The starting design is an antibody Fv modelled against the strands and adjoining loops of a coil-containing protein from an unclassified Caudoviricetes virus. Every structure and binding outcome described here comes from computational prediction, not from measurement.

Target sequence: MEKIITYVKPEVVGSYPSYTTILRACVKVKRTVMVLDRSYSDCYAAINAADNVAKSLGYNHKRVENCKNVWSKV

Starting design: VH: EVQLVESGGGVVQPGRSLRLSCAASEFISIDQDQHWVRQAPGKGLEWVALIDLLLDEKYYADSVKGRFTISRDNSKNTLYLQMNSLRAEDTAVYYCAREEPMEGSTKYSMDVWGQGTTVTVSS VL: EIVMTQSPAFMSATPGDKVNISCKASQDIRTDLNWYQQKPGEAAIFIIQEVSNLAPGISPRFSGSGYGTDFTLTINNIESEDAAYYFCLQDDDEPFTFGGGTKVEIK

Here is the predicted structure of the unmutated complex.
């Protein structure tokens, strides 16, 4: 059964000397990564957005690992 | 920009082992898969192995499966290839490569390559 | 294992020519086909992702087409710096496999 990964990654934005780190919500299916358009400052908000994508794709079982969630269909 | 530097190549007899290292100049994110690719003298490119840290999966070419092991030490930002039971046909330049997403793309490609390290397996 | 067959193995071109390089897969790989350029003594450079998506910094003279089993790399208005080996790579299914390569020389 195919698994998908939801996770959050930091992205540095801006230009010298004003750099800011934002968070991007990500969903990986096999070797394809979808990065959601919205940026986040809160990790929980970012991971919840990615998790909602997994749920919308019919994945209903979540295993939490560090800074990622592993989703499967049960 | 990330730079990759391979090391650990050399001349060894068939049946022996070598461990190759690939050091990265900057941190490699866990969603940036890493590969080993080799090129025998005067031949084309051959994909050897892949490590996917997000899925916790490792993949190998049939020619090396069971003999080679790809691994990563994240604390040292270093990729490894453990090569056991070496054969003459394993003689090649070995490159490490990192995947990078293209802007506007959901798919990653081996965009960053090292300079290569040479392994020669001969009596 | 998916076998990738490139043709021709070697070609010679004149500056300004249009060059086509063929890559054929032994089974349907949909659009999971990438192209790499390698100059002698160097590591390969990524030039095209997923059939036709040009890598950042690569000249728009390079283009790609195809689907399924038949793919083509096209170099328009070829220049002397384009002299290199060109390899296709399928990443549809592990193990990933390269084509045998095409050597392009410029007269």
């Amino acid at each position: 059964m195919e698994k998908i990964i939801t996770y959050v990654k930091p992205e540095v934005v801006g230009s010298y000397p004003s750099y800011t780190t934002i968070l991007r919500a990500c969903v990986k299916v096999k070797r394809t990564v979808m990065v959601l358009d919205r940026s986040y400052s809160d990790c929980y908000a970012a991971i919840n957005a990615a998790d909602n994508v997994a749920k919308s794709l019919g994945y209903n079982h979540k295993r939490v690992e560090n800074c990622k969630n592993v989703w499967s269909k049960v | 920009e990330v730079q990759l530097v391979e090391s650990g190549g050399g001349v060894v007899q068939p049946g022996r082992s070598l461990r190759l290292s690939c050091a990265a100049s900057e941190f490699i994110s866990i969603d940036q898969d890493q590969h080993w690719v080799r090129q025998a003298p005067g031949k084309g490119l051959e994909w050897v192995a892949l490590i996917d840290l997000l899925l916790d999966e490792k993949y190998y070419a049939d020619s090396v499966k069971g003999r080679f092991t790809i691994s990563r030490d994240n604390s040292k930002n270093t990729l490894y290839l453990q090569m056991n039971s070496l054969r003459a046909e394993d003689t090649a330049v070995y490159y490490c490569a990192r995947e990078e997403p293209m802007e506007g793309s959901t798919k990653y490609s081996m965009d960053v390559w090292g300079q290569g390290t040479t392994v020669t397996v001969s009596s | 294992e998916i076998v990738m067959t490139q043709s021709p193995a070697f070609m010679s071109a004149t500056p300004g020519d249009k060059v086509n390089i063929s890559c054929k897969a032994s089974q349907d790989i949909r659009t999971d086909l990438n192209w790499y350029q390698q100059k002698p003594g160097e590591a390969a450079i990524f030039i095209i992702q997923e059939v036709s998506n040009l890598a950042p910094g690569i000249s728009p003279r390079f283009s790609g087409s195809g689907y399924g089993t038949d793919f083509t790399l096209t170099i328009n208005n070829i220049e002397s710096e384009d002299a290199a080996y060109y390899f296709c790579l399928q990443d549809d299914d592990e193990p990933f496999t390269f084509g045998g390569g095409t050597k392009v020389e410029i007269k």

Residues are numbered sequentially along each chain. In CDR-H1, heavy-chain Asp31 hydrogen-bonds to target Tyr7 and forms a salt bridge with target Lys9. Heavy-chain Asp33 pairs with target Lys28 and Arg31, joined by heavy-chain Asp52 at the lysine and Glu99 at the arginine. In CDR-H2, heavy-chain Leu54 and Leu55 cover target Ile5, while in CDR-H3, heavy-chain Thr106 and Tyr108 meet target Val33. Light-chain Phe96 rests against target Arg31.

Each trial mutates the baseline, the best design so far, and is compared with it.

Trial 1. What does heavy-chain Asp52Ser + light-chain Val51Ala do?

Prediction: The pair is expected to enhance affinity and joins the baseline. Heavy-chain positions 52 and 33 both lose their salt bridges to target Lys28, and light-chain position 51 has no lasting contact before or after. These contacts do not explain the gain.

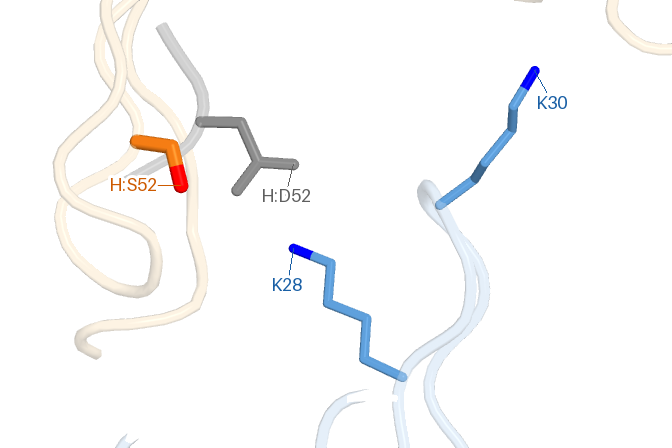
Heavy-chain Asp52Ser near target Lys28 and Lys30, with the old side chain gray, the new one orange and target residues blue. The close-ups each come from a single predicted structure, whose polar contacts are dashed; some don't hold up in repeat predictions, and the text doesn't count them.

Trial 2. How does heavy-chain Asp33Glu + light-chain Asp91Ser fare?

Prediction: This variant is predicted to bind much more weakly. Heavy-chain Asp33 forms a salt bridge with target Arg31, which light-chain Asp91 grazes. The variant cannot be placed reliably, but lengthening one acid and removing the other may upset the fit around that arginine.

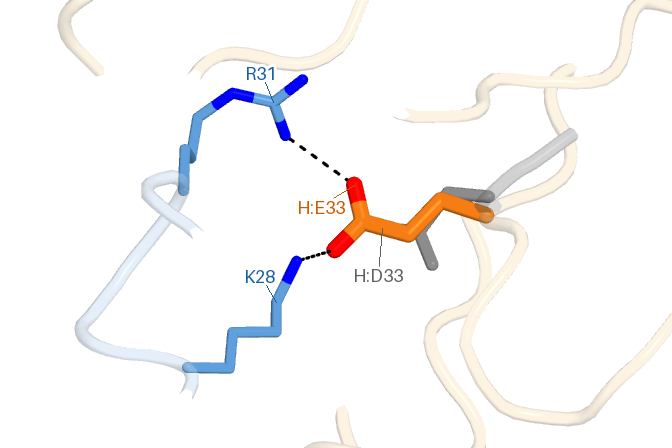
Heavy-chain Asp33Glu with target Lys28 and Arg31.

Trial 3. What follows from heavy-chain Ile30Val + heavy-chain Tyr108Arg + light-chain Arg30Lys?

Prediction: Together they are expected to reduce affinity, and the pose becomes uncertain. Heavy-chain Tyr108 hydrogen-bonds to target Lys9, pairs backbones with target Arg31 and leans on target Val33, so an arginine here could meet charge repulsion. Heavy-chain Ile30 has no stable contact and light-chain Arg30 lies near target Lys30, but their mutations may also contribute.

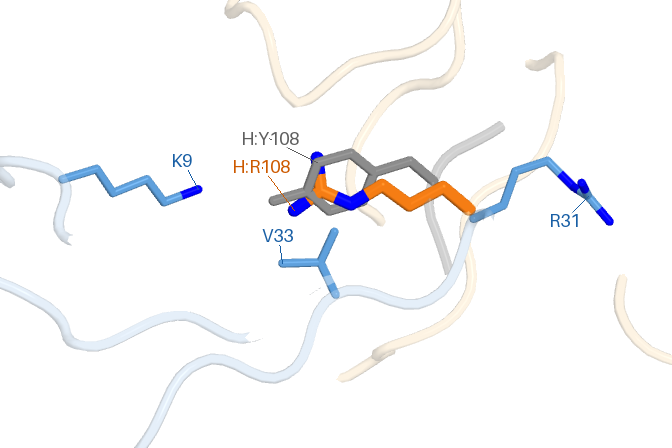
Heavy-chain Tyr108Arg with target Lys9, Arg31 and Val33.

Trial 4. What about heavy-chain Tyr108His alone?

Prediction: Histidine is predicted to impair binding. No dependable pose emerges, though the smaller, more polar ring plausibly cannot both reach target Lys9 and cover target Val33 as tyrosine does.

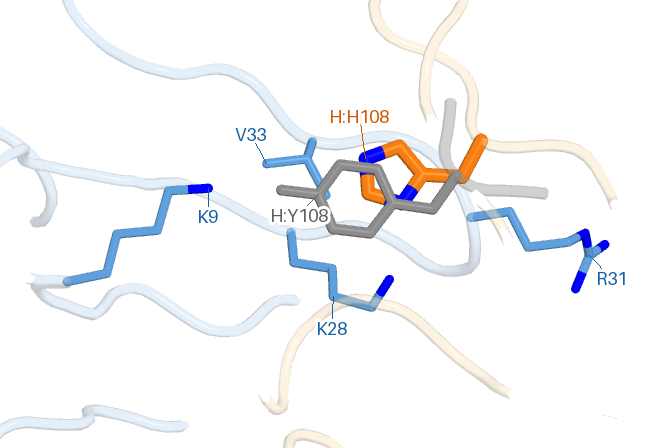
Heavy-chain Tyr108His among target Lys9, Lys28, Arg31 and Val33.

Trial 5. What happens with heavy-chain Phe27Glu + Asp31Gln + Leu50Tyr?

Prediction: The modelled interface deteriorates sharply, leaving the new contacts unknown. Heavy-chain Phe27 and Leu50 only brush target Val74 and Arg31, respectively. Glutamine lacks the charge that heavy-chain Asp31 offers target Lys9, a possible cause that cannot be separated from the other mutations.

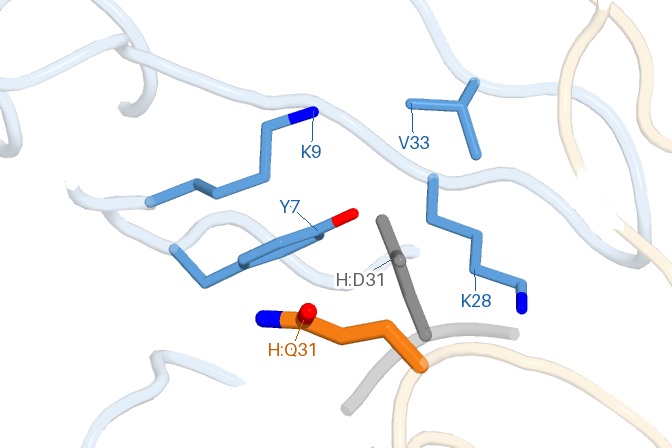
Heavy-chain Asp31Gln with target Tyr7, Lys9, Lys28 and Val33.

Trial 6. How does heavy-chain Leu55Met + Lys107Asn compare?

Prediction: Much weaker binding is predicted, with no clear placement on the target. In the baseline, heavy-chain Leu55 lies against target Ile5 and heavy-chain Lys107 against target Arg31. Flexible methionine may fit less snugly, and asparagine may be too short to reach.

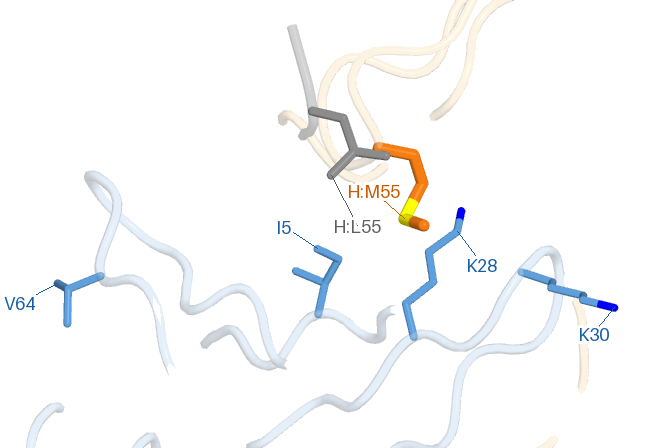
Heavy-chain Leu55Met near target Ile5, Lys28, Lys30 and Val64.

Trial 7. What is the effect of heavy-chain Asp31Tyr + Thr106Gln?

Prediction: Expected affinity is about the same, so the baseline stands. The new tyrosine trades aspartate's salt bridge and hydrogen bond for packing across target Tyr7, Lys9 and Pro10 and a hydrogen bond to the target Val8 backbone. The glutamine keeps the backbone bond to target Val33 and adds packing there. As the pose shifts, heavy-chain Glu57 pairs with target Lys62 and heavy-chain Tyr108 loses its bond to target Lys9. Gains and losses appear to cancel.

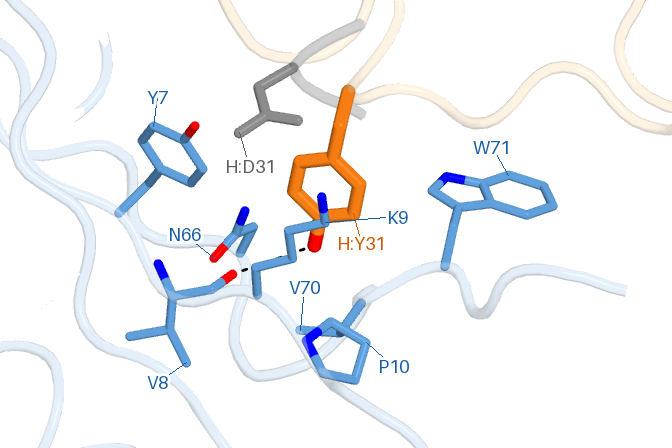
Heavy-chain Asp31Tyr beside target Tyr7, Val8, Lys9 and Pro10.

Trial 8. What does heavy-chain Glu99Lys do?

Prediction: It is expected to reduce affinity greatly. Heavy-chain Glu99 forms a salt bridge with target Arg31. Although the variant's pose is unresolved, reversing the charge probably turns that attraction into repulsion.

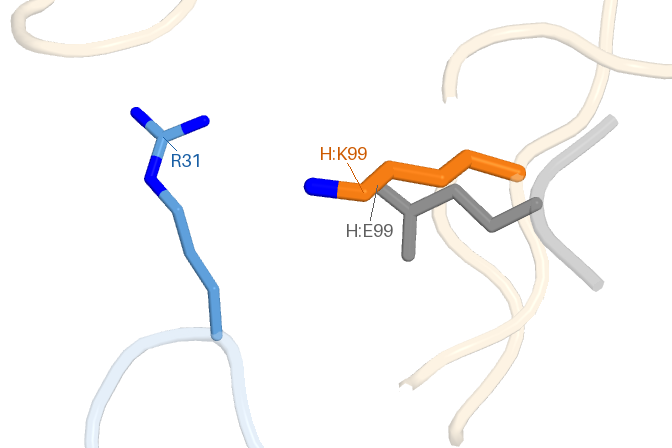
Heavy-chain Glu99Lys with target Arg31.

Trial 9. How does heavy-chain Phe27Tyr + Leu54Glu + Tyr108Asp fare?

Prediction: The variant is predicted to bind more weakly and has no trustworthy pose. Heavy-chain Leu54 nestles against target Tyr7 and Val64, and heavy-chain Tyr108 against target Val33. Carboxylates likely suit these largely nonpolar spots poorly, even on a basic target. The role of the added hydroxyl at heavy-chain position 27 is unknown.

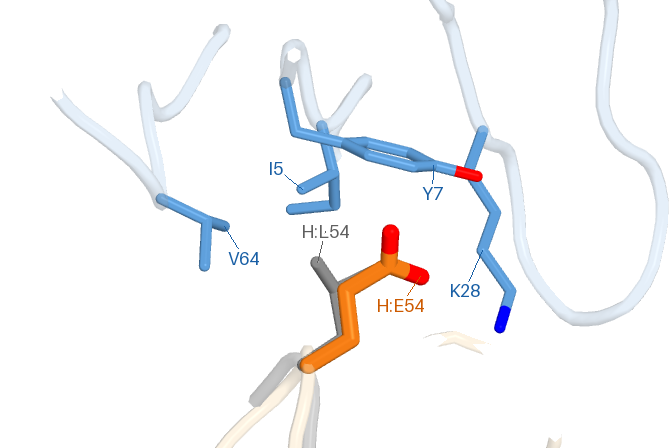
Heavy-chain Leu54Glu, laid onto the earlier design's pose, with target Ile5, Tyr7, Lys28 and Val64.

Trial 10. What comes of heavy-chain Leu55Lys + Tyr108His?

Prediction: The pair is predicted to impair binding severely, and its contacts cannot be assigned. Histidine alone carries a smaller penalty, which suggests that lysine adds to it, perhaps by bringing a charge against hydrophobic target Ile5.

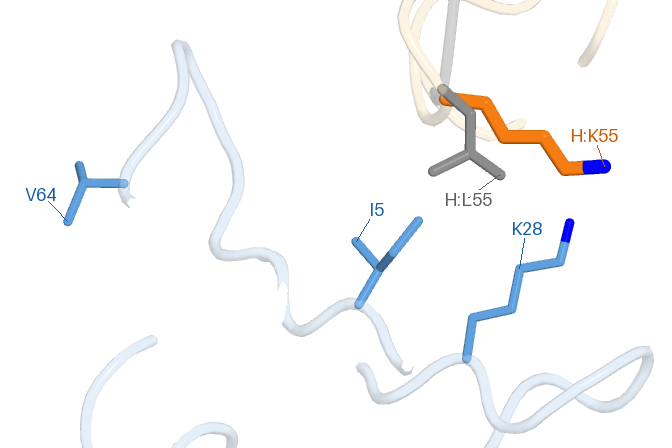
Heavy-chain Leu55Lys near target Ile5, Lys28 and Val64.

Trial 11. What happens with heavy-chain Lys107Arg?

Prediction: This variant is predicted to bind much more tightly and becomes the baseline. Both side chains lie against target Arg31, so the contacts alone do not account for the gain. Arginine's flat guanidinium group can stack with another arginine when nearby acids offset the charges, which may apply here.

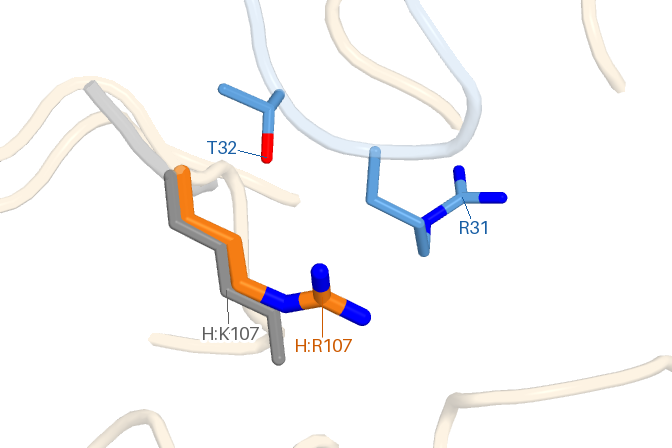
Heavy-chain Lys107Arg beside target Arg31 and Thr32.

Trial 12. What about heavy-chain Leu55Trp?

Prediction: Tryptophan is expected to reduce affinity. It extends leucine's contact with target Ile5 to target Lys3 and Ile4, and backbone hydrogen bonds appear elsewhere. However, heavy-chain Leu54 leaves target Val64, and light-chain Arg30 loses a salt bridge with target Glu2. The bulky ring may gain its contacts at the expense of the wider fit.

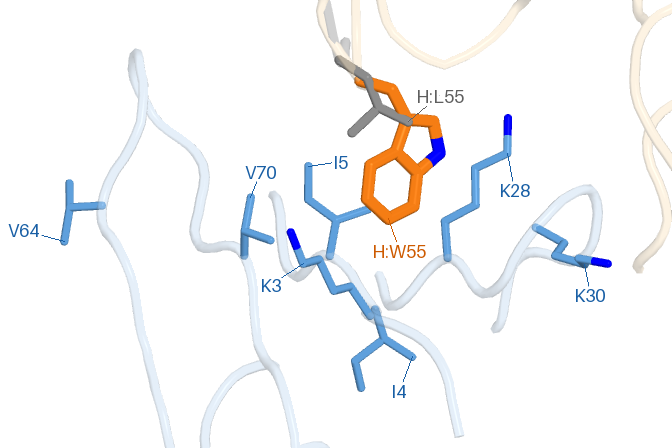
Heavy-chain Leu55Trp with target Lys3, Ile4, Ile5 and Val64.

Trial 13. How does heavy-chain Asp31Thr compare?

Prediction: The modelled interface deteriorates greatly, with no reliable pose. Threonine cannot reproduce aspartate's salt bridge to target Lys9, and it is probably too small to compensate through broad packing, as tyrosine seems to in trial 7.

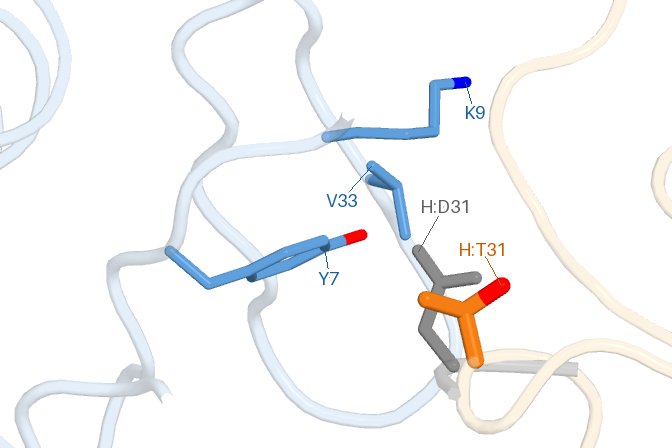
Heavy-chain Asp31Thr near target Tyr7, Lys9 and Val33.

Trial 14. What follows from heavy-chain Thr106Val + light-chain Arg30Asn?

Prediction: A large drop in affinity is expected. Valine retains the backbone bond to target Val33 and touches target Thr32. Asparagine gives up the salt bridge to target Glu2, though it also removes a like charge near target Lys30. Heavy-chain Leu54 exchanges target Val64 for Lys68. The lost contacts echo trial 12 and may matter, but neither mutation is isolated.

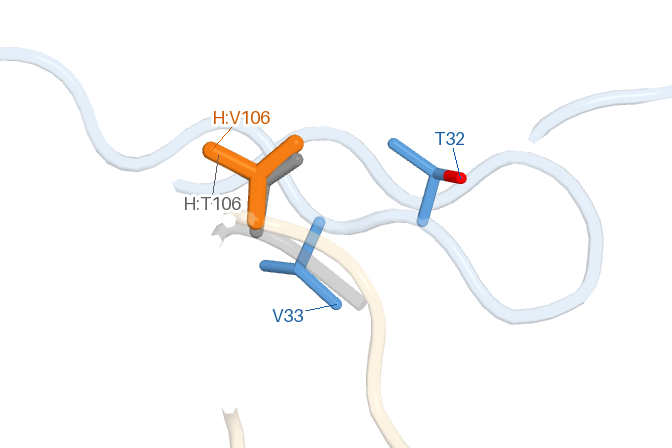
Heavy-chain Thr106Val beside target Thr32 and Val33.

Trial 15. What is the effect of heavy-chain Gln34Glu + heavy-chain Asp111Asn + light-chain Asp32Glu?

Prediction: The modelled interface improves, and all three mutations enter the baseline. These positions, in CDR-H1, CDR-H3 and CDR-L1, make no persistent target contact before or after. Any explanation, such as altered loop shape or charge distribution, is therefore speculative.

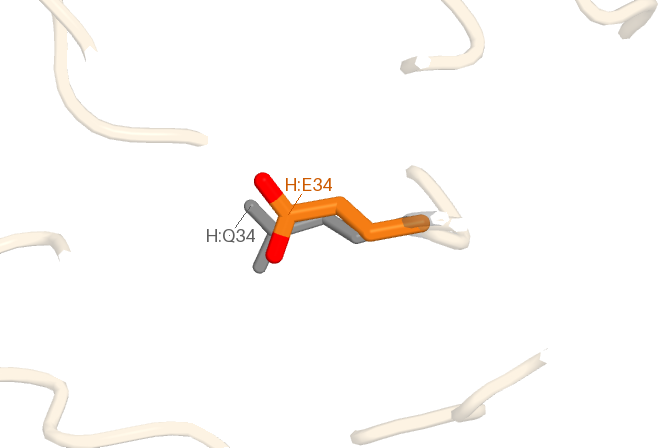
Heavy-chain Gln34Glu, with no target residue close enough to be drawn.

Trial 16. What does heavy-chain Phe27Glu do alone?

Prediction: It is predicted to impair binding. In this baseline the phenylalanine rests against target Lys73, whereas glutamate finds no stable partner despite its complementary charge. A new backbone hydrogen bond between heavy-chain Asp31 and target Lys28 apparently does not repay the lost packing.

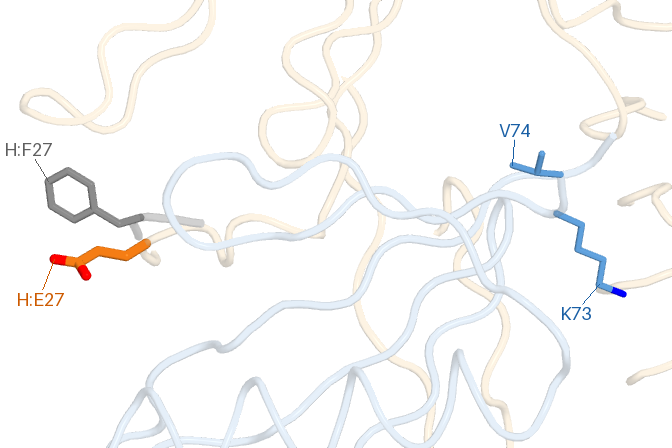
Heavy-chain Phe27Glu near target Lys73 and Val74.

Trial 17. How does heavy-chain Leu54Thr + light-chain Asp92Lys fare?

Prediction: The variant is predicted to bind far more weakly. Threonine keeps contact with target Ile5 and gains a backbone bond to target Lys68, but loses target Tyr7 and Val64. The new lysine preserves a backbone bond to target Lys30 while forfeiting aspartate's salt bridge to it, and light-chain Arg30 parts from target Glu2. These losses seem to outweigh new contacts in CDR-H1.

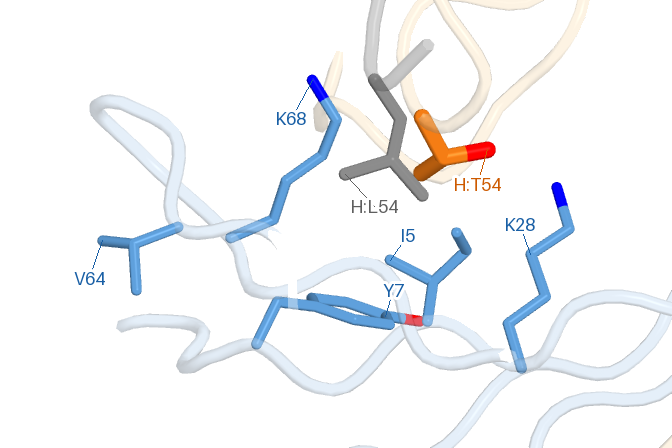
Heavy-chain Leu54Thr among target Ile5, Tyr7, Lys28, Val64 and Lys68.

The best design is that of trial 15, predicted to bind much more tightly than the start, with a confidently modelled interface. It carries heavy-chain Gln34Glu + Asp52Ser + Lys107Arg + Asp111Asn and light-chain Asp32Glu + Val51Ala.

Final design: VH: EVQLVESGGGVVQPGRSLRLSCAASEFISIDQDEHWVRQAPGKGLEWVALISLLLDEKYYADSVKGRFTISRDNSKNTLYLQMNSLRAEDTAVYYCAREEPMEGSTRYSMNVWGQGTTVTVSS VL: EIVMTQSPAFMSATPGDKVNISCKASQDIRTELNWYQQKPGEAAIFIIQEASNLAPGISPRFSGSGYGTDFTLTINNIESEDAAYYFCLQDDDEPFTFGGGTKVEIK

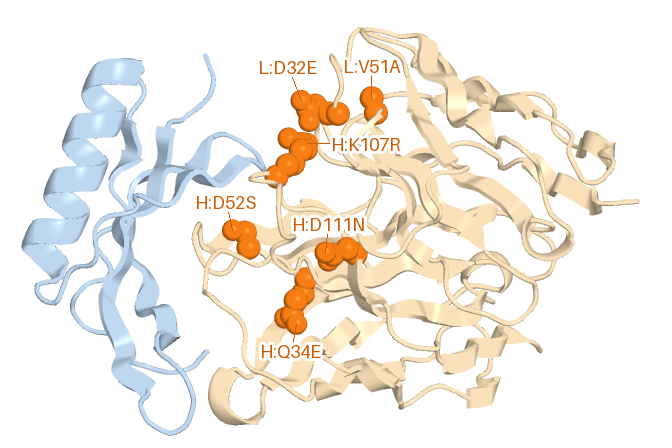
The whole final complex, with the target pale blue, the binder pale orange and side chains that differ from the start as orange spheres.

The predictions favor a binder that surrounds target Arg31 with both acids and packing partners. Heavy-chain Asp33 and Glu99 and light-chain Glu94 supply salt bridges, while light-chain Phe96 and heavy-chain Arg107 lie against it, with arginine strongly preferred to lysine at the latter position. Nearby, light-chain Asp92 and Asp93 pair with target Lys30, and light-chain Arg30 with target Glu2.

Along the strands, they favor heavy-chain Asp31 facing target Tyr7 and Lys9, although tyrosine is tolerated there alongside heavy-chain Thr106Gln. Heavy-chain position 106 holds target Val33 through its backbone, and heavy-chain Tyr108 spans target Lys9 and Val33. Leucines at heavy-chain positions 54 and 55 suit the patch of target Ile5, Tyr7 and Val64, and heavy-chain Phe27 covers target Lys73.

The predictions argue against a positive charge at heavy-chain position 99, threonine at 31, histidine at 108, tryptophan at 55, and charged replacements for those leucines and aromatic rings. Acids appear to help where they can reach a basic partner without displacing nonpolar packing.